Side-chain replacements in a minibinder against HypA

The site on the bacterial hydrogenase nickel incorporation protein HypA combines a strand edge, a helix bearing both positive and negative charges, and an acidic tail. A binder has to cover this mixed surface while compensating its polar groups for the water they lose.

Target sequence: MHETALVKNLIHKLQRVCVEEKAERVVEVSVWLGALCHMSPDHFTEHFLQEASGTCAEHARLRIEASDDIDDPNAQDVLLQSLELETNDEALP

Starting design, an 88-residue minibinder: MARAYVEILVYTFEDDEALIIIEIEAVRKRRSSGEVVYRVRIRVELYLKDENGRPVLVAVTVRVIELSDEEYRYLVRAIREERRRQRR

A model of the two together, with the target as the first chain:
Amino acid sequence: MHETALVKNLIHKLQRVCVEEKAERVVEVSVWLGALCHMSPDHFTEHFLQEASGTCAEHARLRIEASDDIDDPNAQDVLLQSLELETNDEALP
Amino acid sequence: MARAYVEILVYTFEDDEALIIIEIEAVRKRRSSGEVVYRVRIRVELYLKDENGRPVLVAVTVRVIELSDEEYRYLVRAIREERRRQRR
Repeated sequence: MHETALVKNLIHKLQRVCVEEKAERVVEVSVWLGALCHMSPDHFTEHFLQEASGTCAEHARLRIEASDDIDDPNAQDVLLQSLELETNDEALP
Repeated sequence: MARAYVEILVYTFEDDEALIIIEIEAVRKRRSSGEVVYRVRIRVELYLKDENGRPVLVAVTVRVIELSDEEYRYLVRAIREERRRQRR
């Protein structure tokens, strides 16, 4: 359940950003996997696809960087590094 | 259709008494003039450690600011330099 909660929290953040930016969809998601998050890139991808279904992130391209540094302060975490969004927003006024 | 790029940085400060988590979420935008600006959401969480050393959240502050491209690059550089200093 820990792995599912990490992915659900990530998807929640993506949805908030989509609403705030009035985005049509998420094009690309870049994530960093801590060495102790207990997910391989393949396992993360499986969970991500499952949780992203029906959201603005459903068809997003996924880029994953996995750390092997168990001493990293975020070793137990999954960190969102960047997003690319598709929007209809014009330039700022 | 337009594209927007979002960067997220997380920085953690911790000692025997406290834990501070700073999350910076920056959306790159382009003005009609062509100028690049960033809408930056800064979330700061402060935890104080109890008698058992367990972090307890005591404050959350969120601010949204607009930075020029140069200001944003300076902010990111400063945070990365501070992270390196703490790992010494």

All structures and outcomes here are computed, not measured. Each variant is built on the best design so far, and its replacements carry forward only where stated.

Ala4Phe with Glu7Ser leaves the design a much weaker predicted binder. Both sit in the binder's first strand. Phe4 keeps the alanine's backbone hydrogen bond to target Leu85 and presses against target Glu21, Leu85 and Thr87, while position 7 stays marginal. The ring may be too bulky here, though its effect is not isolated.

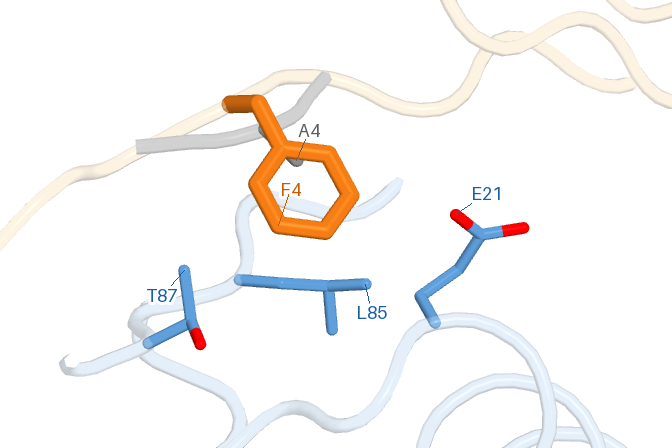
Ala4Phe, with the old side chain gray, the new one orange, and target Glu21, Leu85 and Thr87 blue. The close-ups each come from a single predicted structure, whose polar contacts are dashed; the description keeps to bonds found in a majority of the models.

Tyr5His makes predicted binding stronger and is carried forward. The first-strand tyrosine rests against target Ser82, whereas histidine lies against target Glu84 and hydrogen-bonds to it. The binder shifts, its Arg3 releasing Glu84 while its Glu23 and Arg41 gain salt bridges to the target helix. The benefit may come from both the compact polar ring and this repositioning.

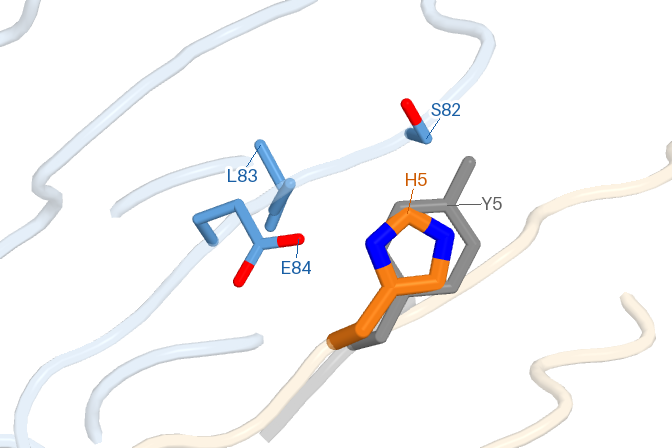
Tyr5His beside target Ser82, Leu83 and Glu84.

Relative to the best design so far, Met1Leu with Glu23Asn is predicted to strongly disfavor complex formation. Leucine at the binder's amino terminus touches more of the target than methionine does, but neutral Asn23 in the second strand gives up the salt bridges to target Lys13 and Arg16. That loss is the likelier cause, although the replacements are not separated.

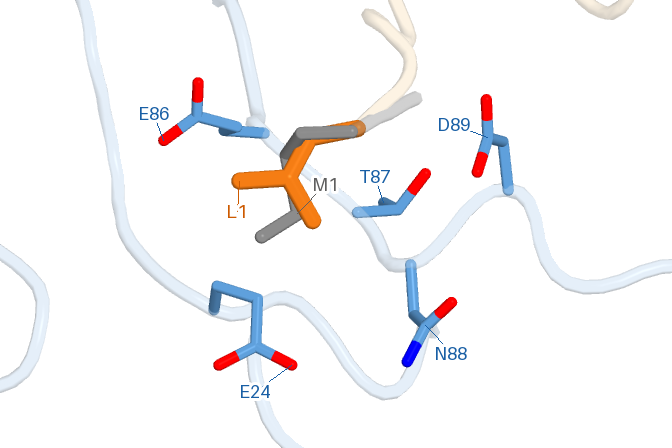
Met1Leu beside target Glu24, Glu86, Thr87 and Asn88.

With Arg41Lys and Gln86Asn, modelled binding comes out weaker. In the third strand, Arg41 spans target Glu20 and Glu21, while lysine pairs only with Glu20 and sits near the like-charged target Arg16. In the binder's helix, position 86 loses a glancing contact with target Pro73 and Asn74. Arginine's broad guanidinium group may suit the adjacent acids better.

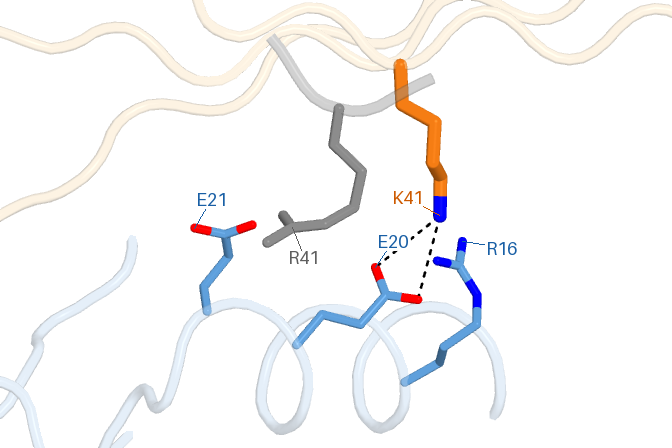
Arg41Lys beside target Arg16, Glu20 and Glu21.

Glu25Ala with Arg41Tyr leaves a binder predicted to be about equally good. Alanine in the second strand removes a salt bridge to target Arg16, but also a negative charge close to target Glu20 and Glu21. Tyr41 lies against those acids, with a hydrogen bond to Glu21 in place of arginine's salt bridges. Gains and losses may cancel, and neither replacement is kept.

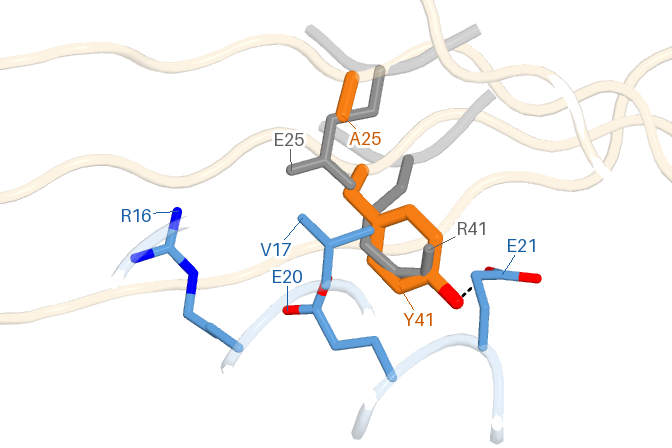
Arg41Tyr and Glu25Ala beside target Arg16, Val17, Glu20 and Glu21.

Met1Pro with Gln86Leu makes computed binding weaker. Proline touches target Glu86 as methionine does, and binder Leu86 finds no lasting partner. The binder shifts, breaking the salt bridges from its Glu23 to target Arg16 and from its Arg41 to target Glu21, so the cost may be indirect.

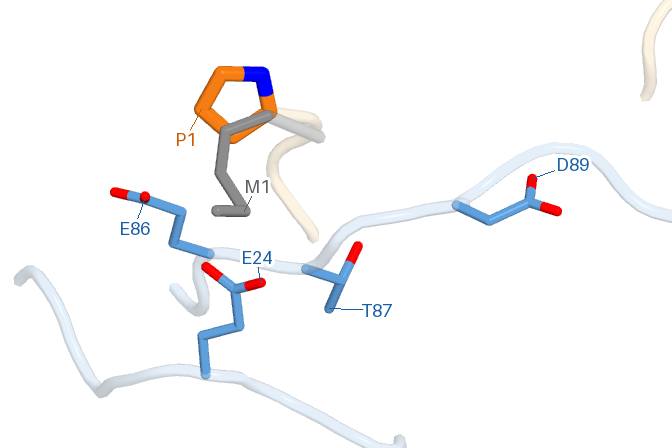
Met1Pro beside target Glu24, Glu86, Thr87 and Asp89.

His5Arg seems, in the prediction, to disfavor complex formation. Arginine turns the hydrogen bond with target Glu84 into a salt bridge, but the binder moves, its Glu23 parting from target Arg16 and its Arg41 from target Glu20. The longer side chain may gain its charge pair at the expense of the fit along the target helix.

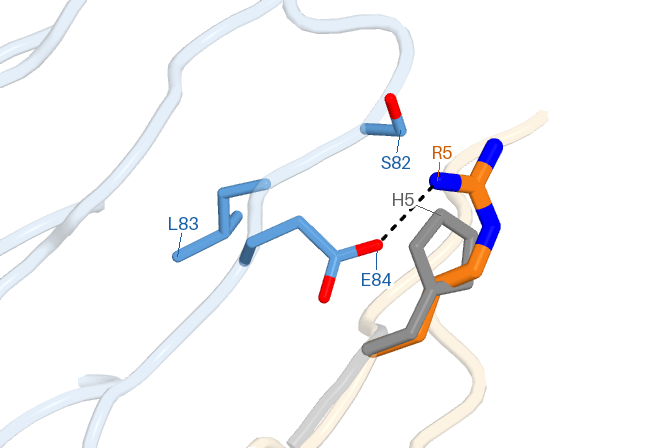
His5Arg beside target Ser82, Leu83 and Glu84.

With Glu25Asn, predicted binding comes out weaker than for the best design so far. The short amide loses the salt bridge to target Arg16 and only grazes target Val17 and Glu20. Farther away, binder Arg83 lets go of target Gln81. These losses together may outweigh the relief from charge repulsion.

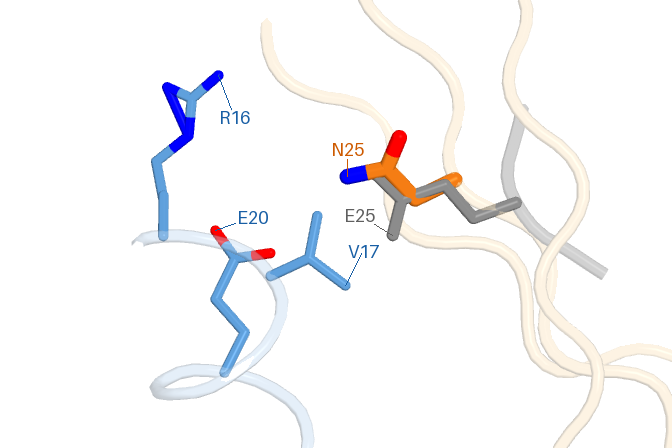
Glu25Asn beside target Arg16, Val17 and Glu20.

Arg3Glu leaves the modelled binder about as good as before and is not kept. The first-strand arginine lies against target Val27 and Glu86, near the like-charged target Arg25, whereas glutamate makes a backbone hydrogen bond to target Thr87. Elsewhere, binder Lys29 gains a salt bridge and binder Glu25 loses its own. Tolerance of a reversal suggests that charge at position 3 matters little.

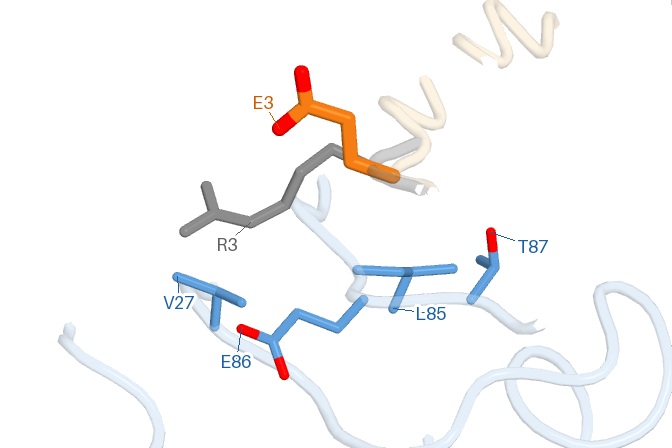
Arg3Glu beside target Val27, Leu85, Glu86 and Thr87.

Ala2Glu with Glu25Ile makes expected binding weaker. In the first strand, Glu2 keeps the backbone bond to target Thr87 but loses alanine's close fit against Thr87 and Asp89. Ile25 trades the salt bridge with target Arg16 for nonpolar contact with target Val17. An added acid near the acidic tail may be unwelcome, but either replacement could be responsible.

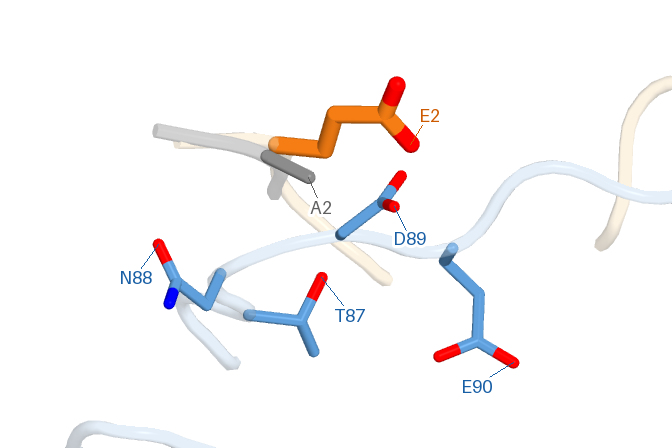
Ala2Glu beside target Thr87, Asn88, Asp89 and Glu90.

Relative to the best design so far, His5Tyr with Ser32Glu is predicted to disfavor complex formation. Restoring tyrosine removes the hydrogen bond to target Glu84, along with the helix salt bridges that arrived with histidine. Binder loop position 32 only brushes the target's tail before and after. This mirrors Tyr5His and points to position 5 as the probable cause.

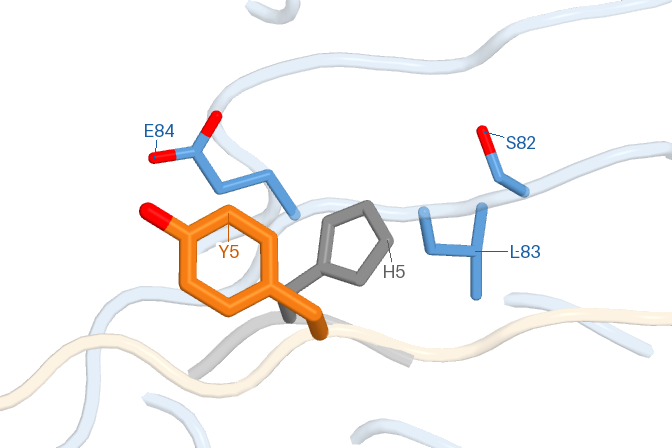
His5Tyr beside target Ser82, Leu83 and Glu84.

With Glu25Tyr, computed binding comes out stronger, and the replacement is carried forward. Tyrosine holds target Arg16 by a hydrogen bond instead of a salt bridge, covers target Val17, and brings no negative charge toward target Glu20 and Glu21. This combination of polar reach and nonpolar surface, which alanine, asparagine and isoleucine lack, plausibly explains the gain.

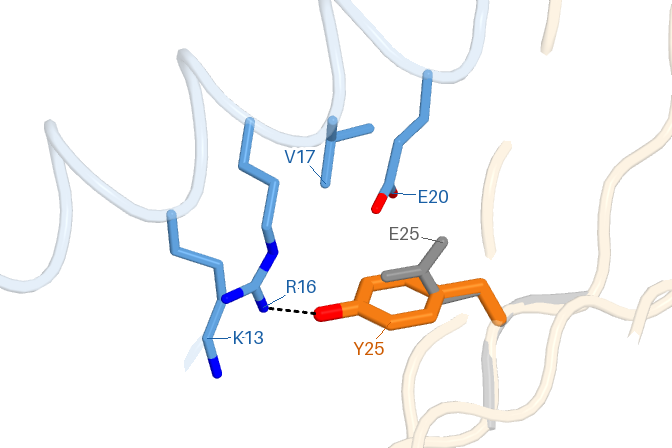
Glu25Tyr beside target Lys13, Arg16, Val17 and Glu20.

Ile8Asp leaves the design a much weaker predicted binder. The first-strand isoleucine nestles against target Leu80, Gln81 and Leu83. Aspartate keeps the backbone bond to Gln81 and gains a salt bridge to target Lys13, but the packing disappears and the binder shifts, its Glu23 and Tyr25 losing their bonds to target Arg16. A charge pair appears to be a poor substitute for hydrophobic contact here.

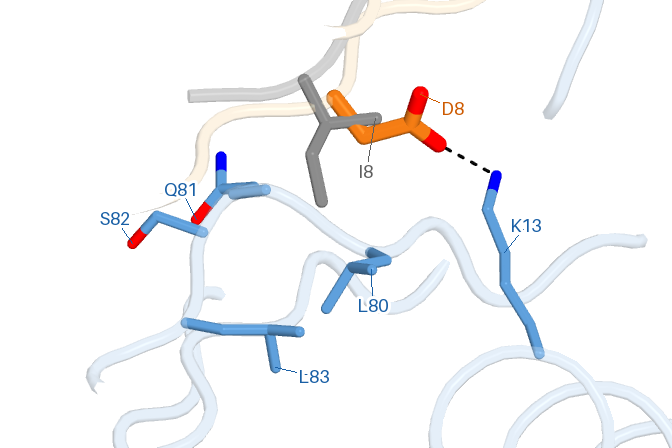
Ile8Asp beside target Lys13, Leu80, Gln81 and Leu83.

Arg31Leu with Ser32Glu makes modelled binding stronger, and both are carried forward. At the end of the second strand, Arg31 only skims target Leu92, whereas leucine settles against target Asp89, Glu90 and Ala91. Ser32 has no steady partner, but Glu32 touches Asp89 and makes a backbone hydrogen bond to it despite their like charges. Binder Lys29 also gains hydrogen bonds to this tail. A closer hold on the tail probably helps, though neither replacement can be credited alone.

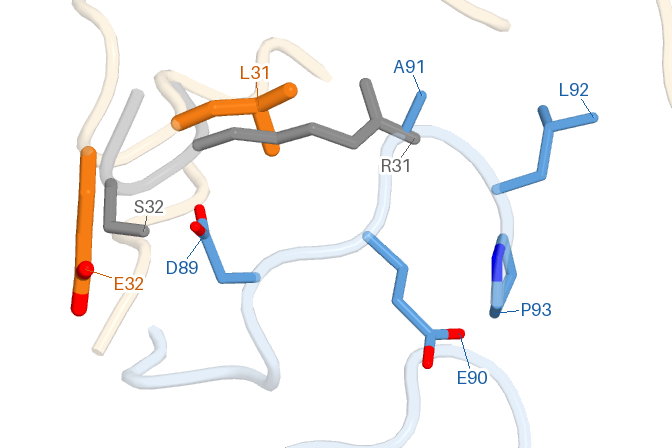
Arg31Leu and Ser32Glu beside target Asp89 through Pro93.

Arg39Tyr is predicted to leave complex formation essentially unaffected and is not kept. The third-strand arginine forms a salt bridge with target Glu21, bonds to the backbone of target Ala91 and touches target Pro93. Tyrosine hydrogen-bonds to Glu21 and lies against it, Leu92 and Pro93. The added packing may offset the lost polar contacts, including some made by binder Lys29.

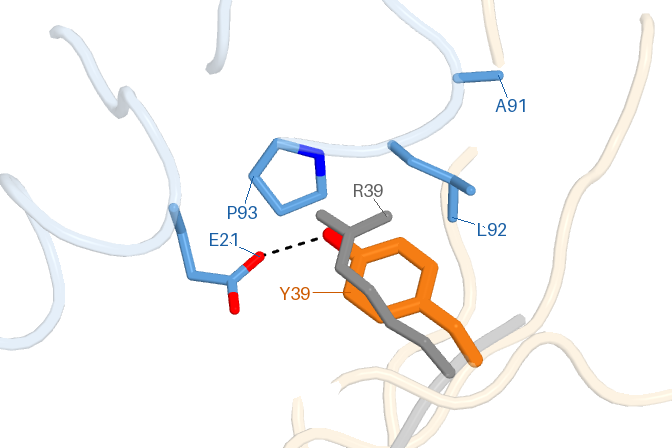
Arg39Tyr beside target Glu21, Ala91, Leu92 and Pro93.

With Lys29Tyr and Leu31Asn, predicted binding comes out weaker. In the second strand, Lys29 hydrogen-bonds to target Thr87, Asn88 and Glu90. Tyrosine retains only the bond to the Asn88 backbone, though it rests on target Thr87, Ala91 and Leu92. Asn31 touches Leu92 instead of leucine's partners, and binder Glu32 releases target Asp89. Together the replacements seem to loosen the network around the tail.

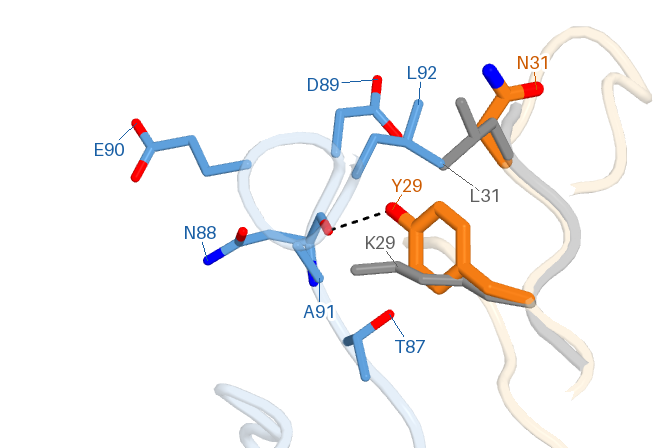
Lys29Tyr and Leu31Asn beside target Thr87 through Leu92.

The best design overall carries Tyr5His, Glu25Tyr, Arg31Leu and Ser32Glu. It is predicted to bind far better than the starting design, with a confidently modelled interface.

Final sequence: MARAHVEILVYTFEDDEALIIIEIYAVRKRLESGEVVYRVRIRVELYLKDENGRPVLVAVTVRVIELSDEEYRYLVRAIREERRRQRR

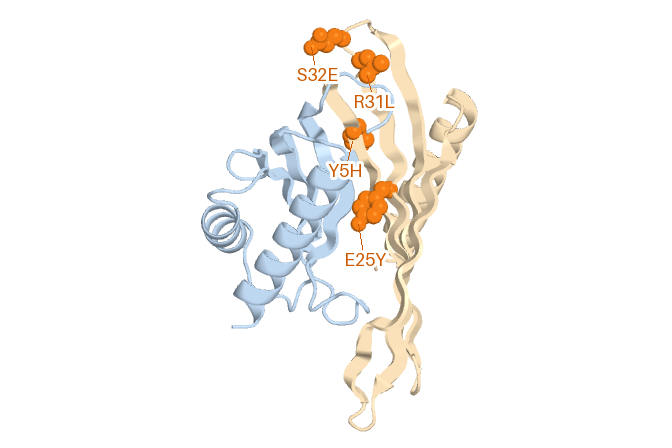
The final complex, with the target pale blue, the binder pale orange and the side chains that differ from the start as orange spheres.

The predictions favor a binder whose first strand pairs with the target backbone from Gln81 to Thr87, with histidine at position 5 facing target Glu84, a hydrophobic side chain at 8 and probably a small one at 4. Against the target helix, they favor tyrosine at binder position 25 and, on evidence from paired replacements, an acid at 23 for target Lys13 and Arg16. Binder positions 39 and 41 appear to accept either arginine or tyrosine reaching target Glu21. Along the target's tail, the favored combination is binder Lys29, Leu31 and Glu32.

The predictions argue against aspartate at binder position 8, arginine or tyrosine at 5, and asparagine at 25. More tentatively, they discourage bulk at 4, loss of the charge at 23, and lysine at 41. A new salt bridge is not expected to help when it costs hydrophobic packing or disturbs the contacts along the target helix.